# Designing a three-helix minibinder against a glutaredoxin-like protein, edit by edit

The target is the glutaredoxin-like protein DUF836 from Oxalobacteraceae, possibly one domain of a longer chain. Every structure and every outcome below comes from computation, and nothing here has been checked at the bench.

Target sequence: MPKPHFILYGRSYCHLCDDMLQALLALRGPDEHSVDWFTVDVIDVDGDTELVARYDELVPVLVGCADDQPQLQLCHYFLDVEQVRGFWRVKPIVAAQAR

The binder is an 86-residue bundle of three helices, and its first helix is rich in lysine and arginine.

Starting design: GMSKKERREKRREHRLKLRFYKKFLSRIKKDVKEGKIKKIPQYKEAIRREIENAKEDIRAAKEFGLDELAEKAKKVVKELEEVLNQ

Modelled complex:
């Protein structure tokens, strides 16, 4: 399974946007080999009139990306850890029990 | 001395900040009516922080001679403070 992708729709001069990004990155492991690794793109909505029309009152918005699926809005204003982890299906593989 | 280009960019910057504060206020009012702020205790702390940020921006706007934008931002701050006192 590919690692999760997120898009953070933000804007300049937005402290909530900075807070959401920091909270999201705090969930990530130290490198791309970690089981809890993911990638995130930060997009400034003010550079695209379609993004302003969609997200203007909601910024910051976190969206989960799937290859063949529409993008899924997970939360806005504040990071929702349960929504992020629910989209990001990282489960530790428990070693088979020795009997 | 700021150039004419720099003054134009400062006005745009403060207009965009005011737009953000107005959108934030509009959404907070909806969330209060739906009872969401009582369920998310960090909401009030975030509102207080945005009020302090807006007050700093108001002072900066006045320094750059953007008094109309500063007065509009003061009205938004007053409404945000009223939300906190509910």
């Amino acid at each position: 399974m590919p690692k999760p992708h997120f898009i953070l729709y933000g804007r300049s001069y937005c402290h909530l946007c900075d807070d959401m990004l920091q909270a999201l990155l705090a969930l990530r492991g130290p490198d791309e080999h970690s089981v809890d690794w993911f990638t995130v793109d930060v997009i400034d909505v003010d550079g695209d009139t379609e993004l302003v029309a969609r997200y203007d009152e909601l910024v910051p918005v976190l969206v989960g990306c799937a290859d063949d699926q529409p993008q899924l809005q997970l939360c806005h204003y504040f990071l929702d850890v349960e929504q992020v982890r629910g989209f990001w299906r990282v489960k530790p593989i428990v070693a088979a029990q020795a009997r | 001395g700021m150039s004419k280009k720099e003054r134009r960019e400062k006005r745009r910057e403060h207009r965009l900040k005011l737009r953000f504060y107005k959108k934030f206020l509009s959404r907070i009012k909806k969330d209060v009516k739906e009872g969401k702020i009582k369920k998310i205790p960090q909401y009030k702390e975030a509102i207080r922080r945005e009020i302090e940020n807006a007050k700093e921006d108001i002072r900066a706007a006045k320094e750059f001679g953007l008094d109309e934008l500063a007065e509009k931002a003061k009205k938004v701050v007053k409404e945000l403070e009223e939300v906190l006192n509910q």

As it stands, the model can't settle how this design sits on the target, so none of its contacts can be trusted. Each candidate below is compared with the reference, meaning the best design so far. The reference changes only when a candidate comes out ahead.

## F to H at position 20, S to D at 26, E to K at 50

This candidate puts a polar ring at 20 and an acid at 26 on helix 1, and swaps an acid for a base at 50 on helix 2. It comes out behind in the prediction, so the starting design stays the reference. Neither version docks reliably enough to show what these residues touch. With three edits made at once, the cause stays open.

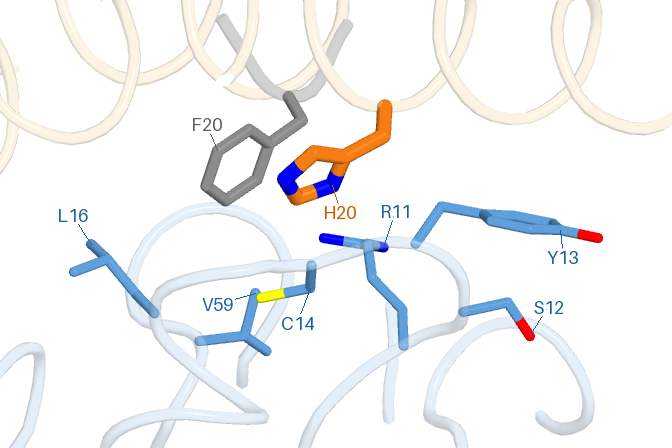
F20 to H in close-up, old side chain gray and new one orange, with target residues R11, S12, Y13, C14, L16 and V59 in blue. The close-ups each come from a single predicted structure, whose polar contacts are dashed; the text counts only contacts that most of the models share.

## F to M at position 24

Here an aromatic ring on helix 1 gives way to a flexible, still greasy side chain. The candidate comes out behind in the prediction, and the reference is unchanged. The placement is unreliable before and after, so no contact explains the result. Since both residues are hydrophobic, the lost aromatic ring is one possible reason.

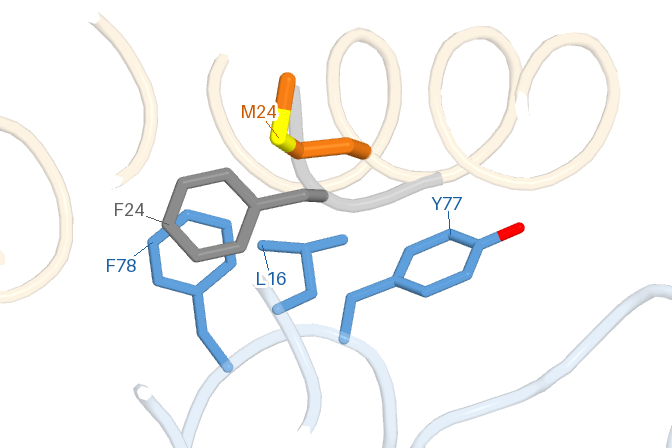
F24 to M, with the old binder laid onto the new pose, beside target residues L16, Y77 and F78.

## R to W at position 19, R to K at 49

One edit trades a charged helix 1 residue for a large aromatic; the other keeps the positive charge on helix 2. Together they come out behind in the prediction, and the reference holds. Again no contact can be read on either side of the change, and the two effects can't be separated.

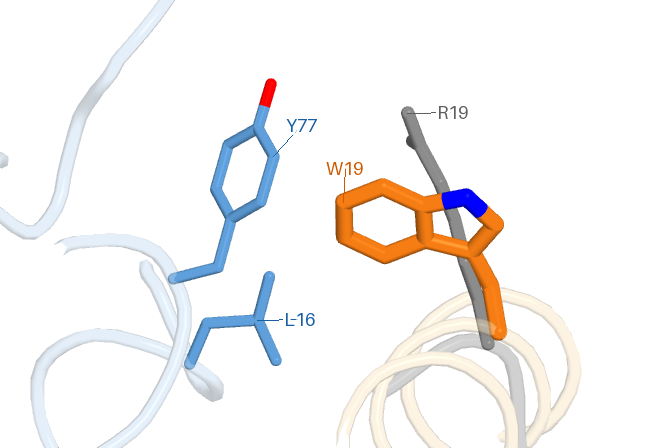
R19 to W, with the old binder laid onto the new pose, beside target residues L16 and Y77.

## E to L at position 13, K to I at 23

Both edits replace a charged residue on helix 1 with a hydrophobic one. The prediction places this candidate behind, so it is dropped. The contacts are unreadable in both designs and offer no explanation.

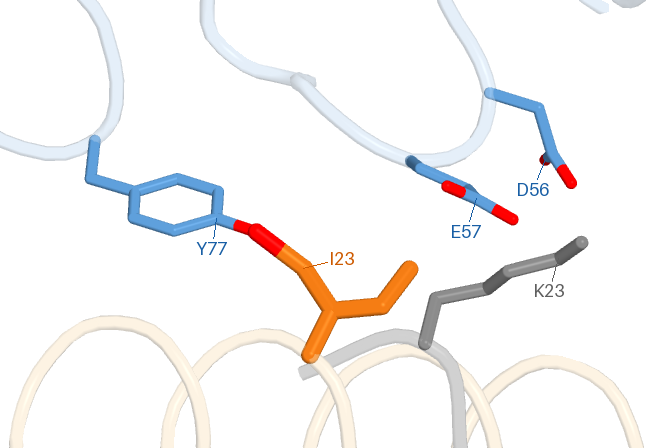
K23 to I in close-up, with target residues D56, E57 and Y77.

## R to N at position 19

A long, positive side chain becomes a short, neutral, polar one. This candidate comes out ahead in the prediction and becomes the new reference, carrying N19. N19 itself makes no lasting contact with the target, so whatever helps isn't a direct interaction that the model shows.

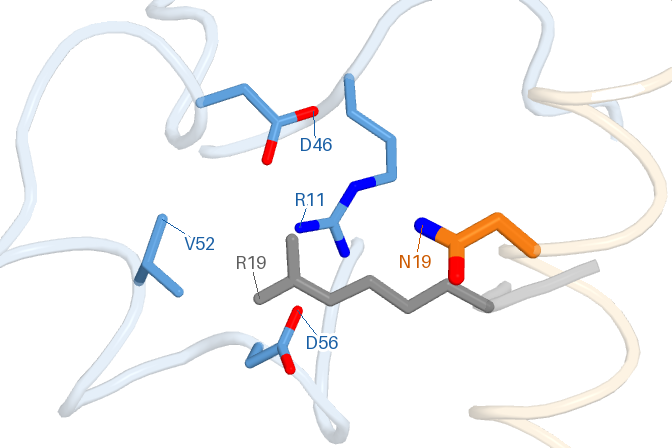
R19 to N in close-up, with target residues R11, D46, V52 and D56.

## Y to F at position 21

This edit removes only a hydroxyl group from helix 1. The candidate comes out behind in the prediction, and the reference keeps Y21. In the reference, Y21 just grazes the target's H15; with F21 the placement is no longer reliable. The ring is still there, so the missing polar group is the likelier reason, though so light a contact explains little.

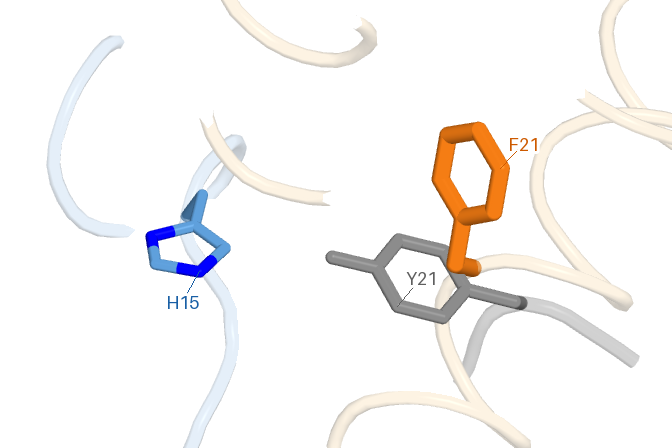
Y21 to F in close-up, with target residue H15.

## K to R at position 30

One positive side chain replaces another near the end of helix 1. Even so, the candidate falls behind in the prediction and isn't carried forward. K30 forms a predicted salt bridge with the target's E57, while R30 has no contact that can be trusted. Arginine could pair with the same acid, so charge alone doesn't account for the loss.

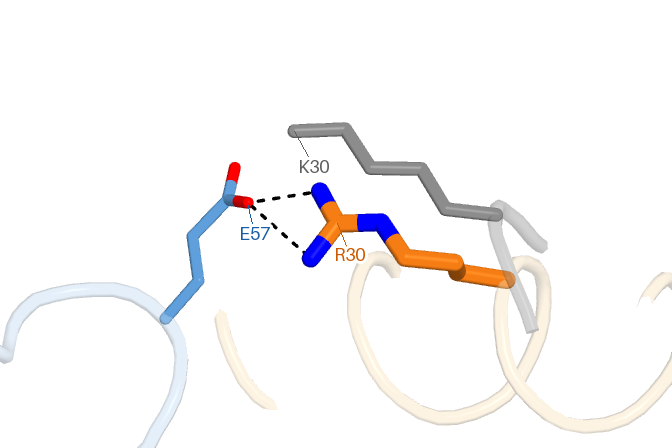
K30 to R in close-up, with target residue E57.

## D to H at position 57

An acid on helix 2 becomes a histidine. In the prediction this comes out behind, and D57 stays. D57 lightly touches the target's H15 in the reference, and the edited design has no dependable placement. An acid may simply suit a histidine neighbor better than a second histidine does.

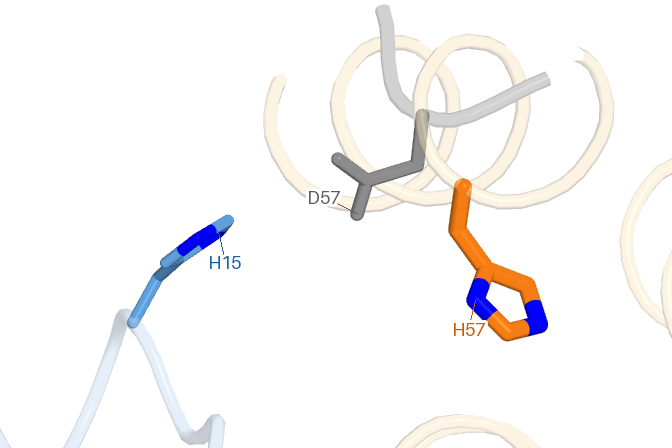
D57 to H in close-up, with target residue H15.

## E to K at position 13, K to E at 23, N to K at 53

Two edits reverse a charge on helix 1, and the third adds one on helix 2. The candidate comes out far behind in the prediction, and the reference remains. Before the change, E13 rests against the target's Y13, N53 against H15, and K23 against D56 and E57, with a salt bridge to D56 despite the like-charged R11 nearby. None of these contacts can be relied on afterward. An acid at 23 would face two target acids, which probably contributes, but the edits aren't tested separately.

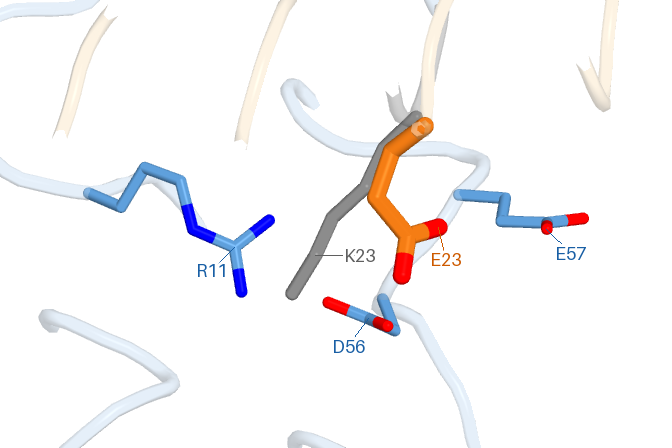
K23 to E, with the variant laid onto the earlier design's pose, beside target residues R11, D56 and E57.

## F to N at position 20

A bulky aromatic on helix 1 becomes a small, polar side chain. This candidate comes out far ahead in the prediction and is the new reference, now with N19 and N20. F20 lies against the target's C14 and L16. N20 instead rests on R11, and its side chain hydrogen-bonds to the backbone of S12 and Y13. The likely gain is that asparagine can satisfy polar backbone in this loop, which a phenylalanine side chain can't do.

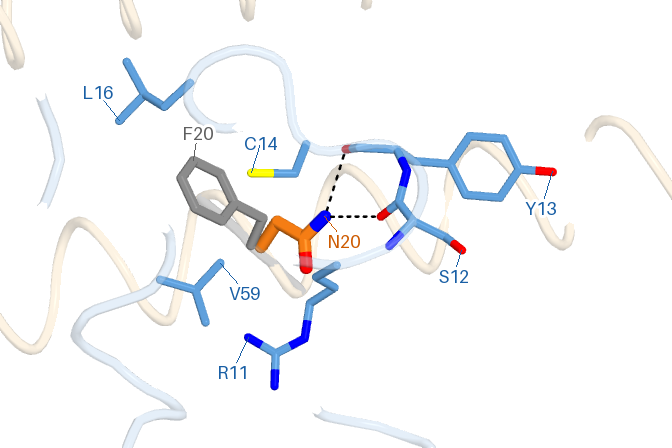
F20 to N in close-up, with target residues R11, S12, Y13, C14, L16 and V59.

## E to D at position 50

The negative charge on helix 2 stays, but the side chain gets shorter. The candidate lands far behind in the prediction, so E50 is kept. E50 lies along the target's L16, and with D50 the model no longer gives a reliable placement. Because the charge is the same, the shorter reach is the probable reason.

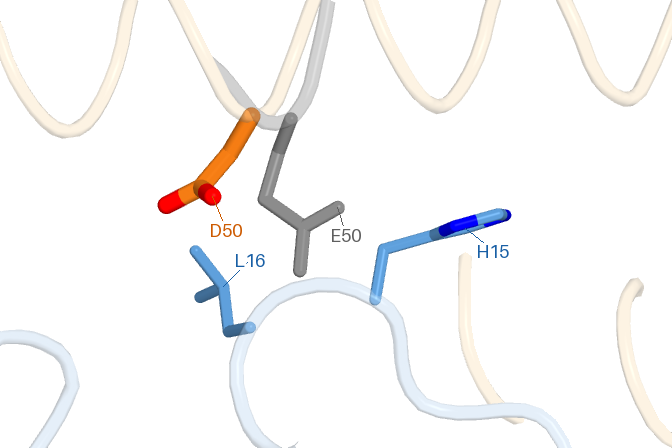
E50 to D, with the variant laid onto the earlier design's pose, beside target residues H15 and L16.

## K to L at position 23, R to A at 27, Q to I at 42

Two positive residues on helix 1 become hydrophobic, as does a polar one on helix 2. Far behind is where this candidate comes out in the prediction, and the reference is unchanged. It gives up K23's salt bridge with D56, R27's contacts with E57, L58 and Y77, and Q42's contact with F78, with nothing readable in return. Losing positive charge beside target acids is a plausible part of the cost, but no single edit can be blamed.

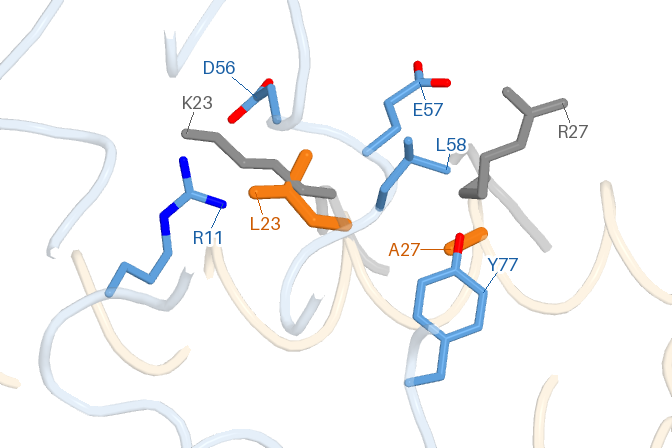
R27 to A and K23 to L in close-up, with target residues R11, D56, E57, L58 and Y77.

## R to L at position 12

A positive residue early in helix 1 becomes hydrophobic. The candidate comes out level with the reference in the prediction, so it isn't adopted. Neither R12 nor L12 holds a lasting contact with the target, which fits the lack of effect.

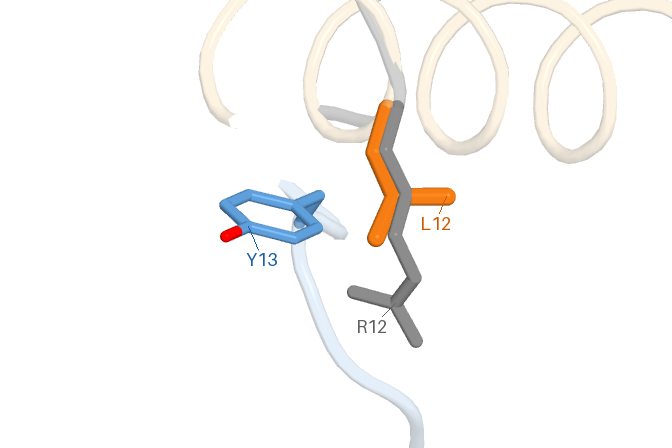
R12 to L in close-up, with target residue Y13.

## L to K at position 16, K to Q at 22

One helix 1 residue gains a charge and another loses one. The pair comes out ahead in the prediction, and the new reference carries K16 and Q22. Position 16 rests against the target's Y13 both before and after, while position 22 has no steady contact in either design. The contacts therefore don't explain the gain or show which edit brings it.

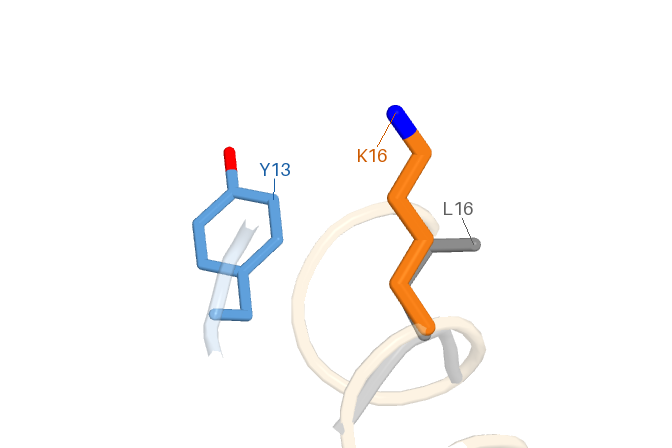
L16 to K in close-up, with target residue Y13.

## K to R at position 23

This edit keeps the positive charge but makes its end group larger. The candidate comes out far behind in the prediction, and K23 stays. Locally little seems wrong: R23 keeps the salt bridge with D56 and also lies against the target's R11. The losses are elsewhere, in R27's contact with L58, Y43's hydrogen bond to H76 and D57's hydrogen bond to H15. The bulkier group may disturb how the rest of the binder settles.

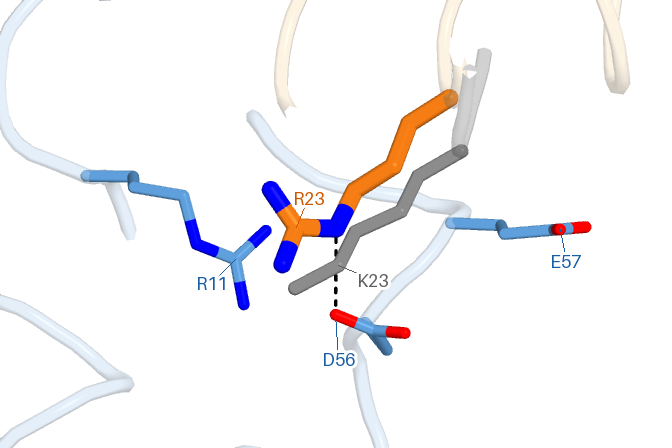
K23 to R in close-up, with target residues R11, D56 and E57.

## K to R at position 23, R to G at 27, A to M at 73

The same arginine returns, now with a glycine on helix 1 and a methionine on helix 3. This combination comes out ahead in the prediction and becomes the reference, with R23, G27 and M73. R23 keeps its salt bridge with D56 and now also lies against E57 and R11. G27 only skims E57 and Y77, and M73 has no steady contact. Elsewhere, I28 comes to rest on Y77 and D31 hydrogen-bonds to H76. As R23 alone is far behind, its companions must matter; removing the bulk at 27 may make room, but G27 and M73 are never tried apart.

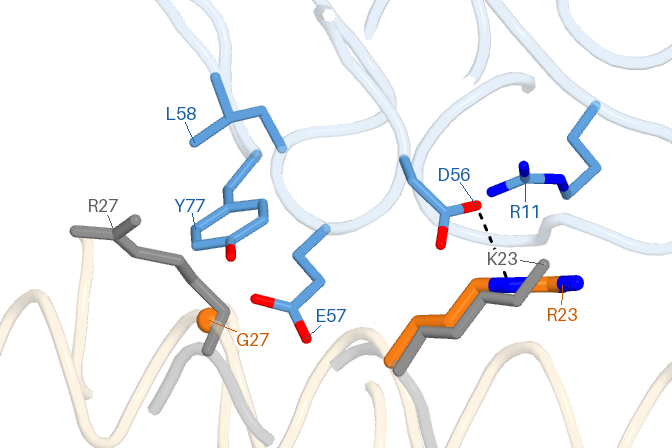
K23 to R and R27 to G in close-up, with target residues R11, D56, E57, L58 and Y77.

## N to S at position 20, R to K at 23, R to I at 49

This candidate shortens a polar side chain, restores lysine at 23 and removes a charge from helix 2. It comes out behind in the prediction, and the reference stands. S20 loses N20's hydrogen bonds and only brushes R11, Y13 and C14. K23 keeps D56 but not its predecessor's contacts with R11 and E57, I49 can't form R49's salt bridge with D19, and D31's bond to H76 disappears. Fewer polar and charged pairings fit the result, without showing which one counts most.

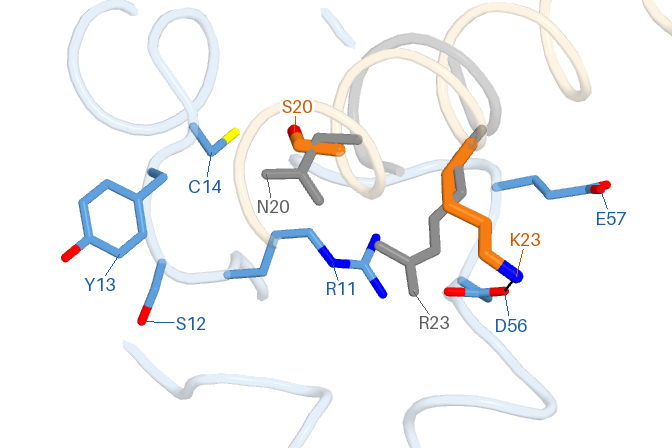
R23 to K and N20 to S in close-up, with target residues R11, S12, Y13, C14, D56 and E57.

## K to E at position 30

A base becomes an acid. The prediction puts this candidate level with the reference, so K30 is retained. The salt bridge with the target's E57 is gone, and E30 makes no steady contact. That one pairing seems to add little in this context.

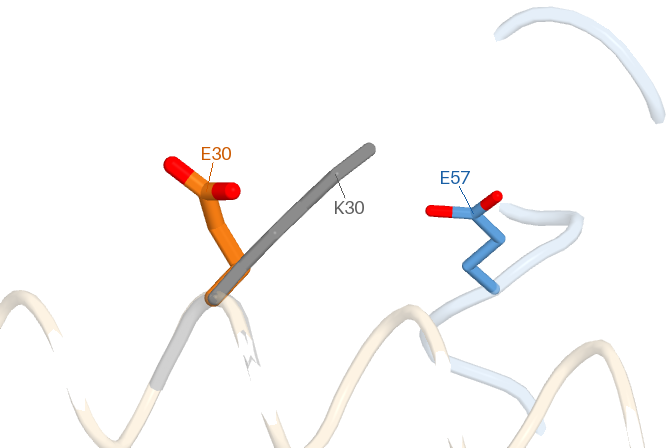
K30 to E in close-up, with target residue E57.

## E to L at position 13, R to K at 49

An acid on helix 1 becomes hydrophobic, while helix 2 keeps its positive charge. The candidate comes out level in the prediction and isn't carried forward. L13 still rests against the target's Y13, and K49 keeps the salt bridge with D19 while also touching L16. Preserved contacts are a reasonable explanation for the lack of change.

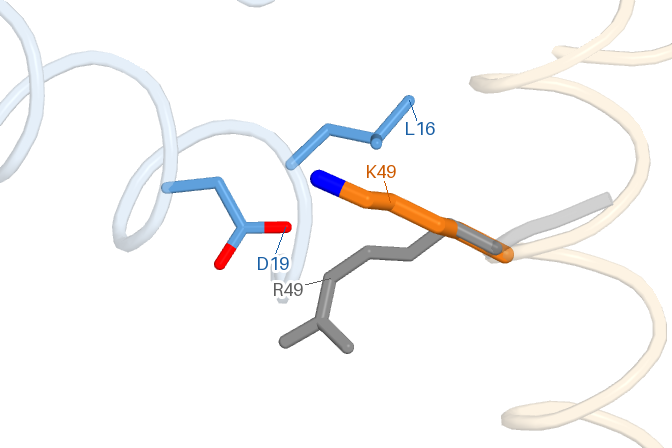
R49 to K in close-up, with target residues L16 and D19.

## The best design

The overall best is the candidate that brings in R23, G27 and M73, on top of N19, N20, K16 and Q22. It comes out far ahead of the starting design in the prediction, and its modelled interface is now confident.

Final design: GMSKKERREKRREHRKKLNNYQRFLSGIKKDVKEGKIKKIPQYKEAIRREIENAKEDIRAAKEFGLDELAEKMKKVVKELEEVLNQ

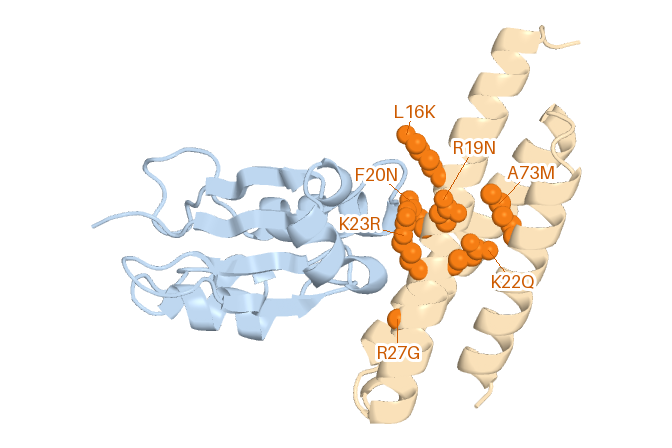
The whole final complex, target pale blue and binder pale orange, with side chains that differ from the start as orange spheres.

## What this target wants from a binder

The predictions favor a first helix that meets the target's R11 to L16 stretch with polar groups. Position 20 is the clearest case: asparagine, bonded to the backbone of S12 and Y13, is far ahead of phenylalanine, and serine looks weaker in a mixed candidate. Around it, positions 13, 16 and 17 lie against Y13. Either glutamate or leucine seems tolerable at 13 in the final context, and lysine works at 16.

Position 23 favors a positive charge facing D56 and E57. Lysine serves with R27 in place, while arginine comes out ahead only alongside G27 and M73. Acidic or hydrophobic replacements appear only in candidates that fall behind, always with other edits. Position 30 is less clear: arginine falls behind in an early reference, yet glutamate comes out level in a later one, so its salt bridge with E57 doesn't look essential.

On helix 2, the predictions favor a full-length glutamate at 50 against L16, and a positive residue at 49 to pair with D19. Y21 and D57 are also best left alone, as the single change tried at each falls behind.

The patch formed by H76, Y77 and F78 is met by F24, I28, D31, I40, Q42 and Y43, a mix of hydrophobic contact and hydrogen bonding. Most of these are barely tested, so keeping them is a cautious default. The main things to avoid are an acid at 23 facing D56 and E57, a greasy side chain at 20, and judging an edit by its own contacts alone: R23 looks well placed in both candidates that introduce it, yet the edits beside it decide how it fares.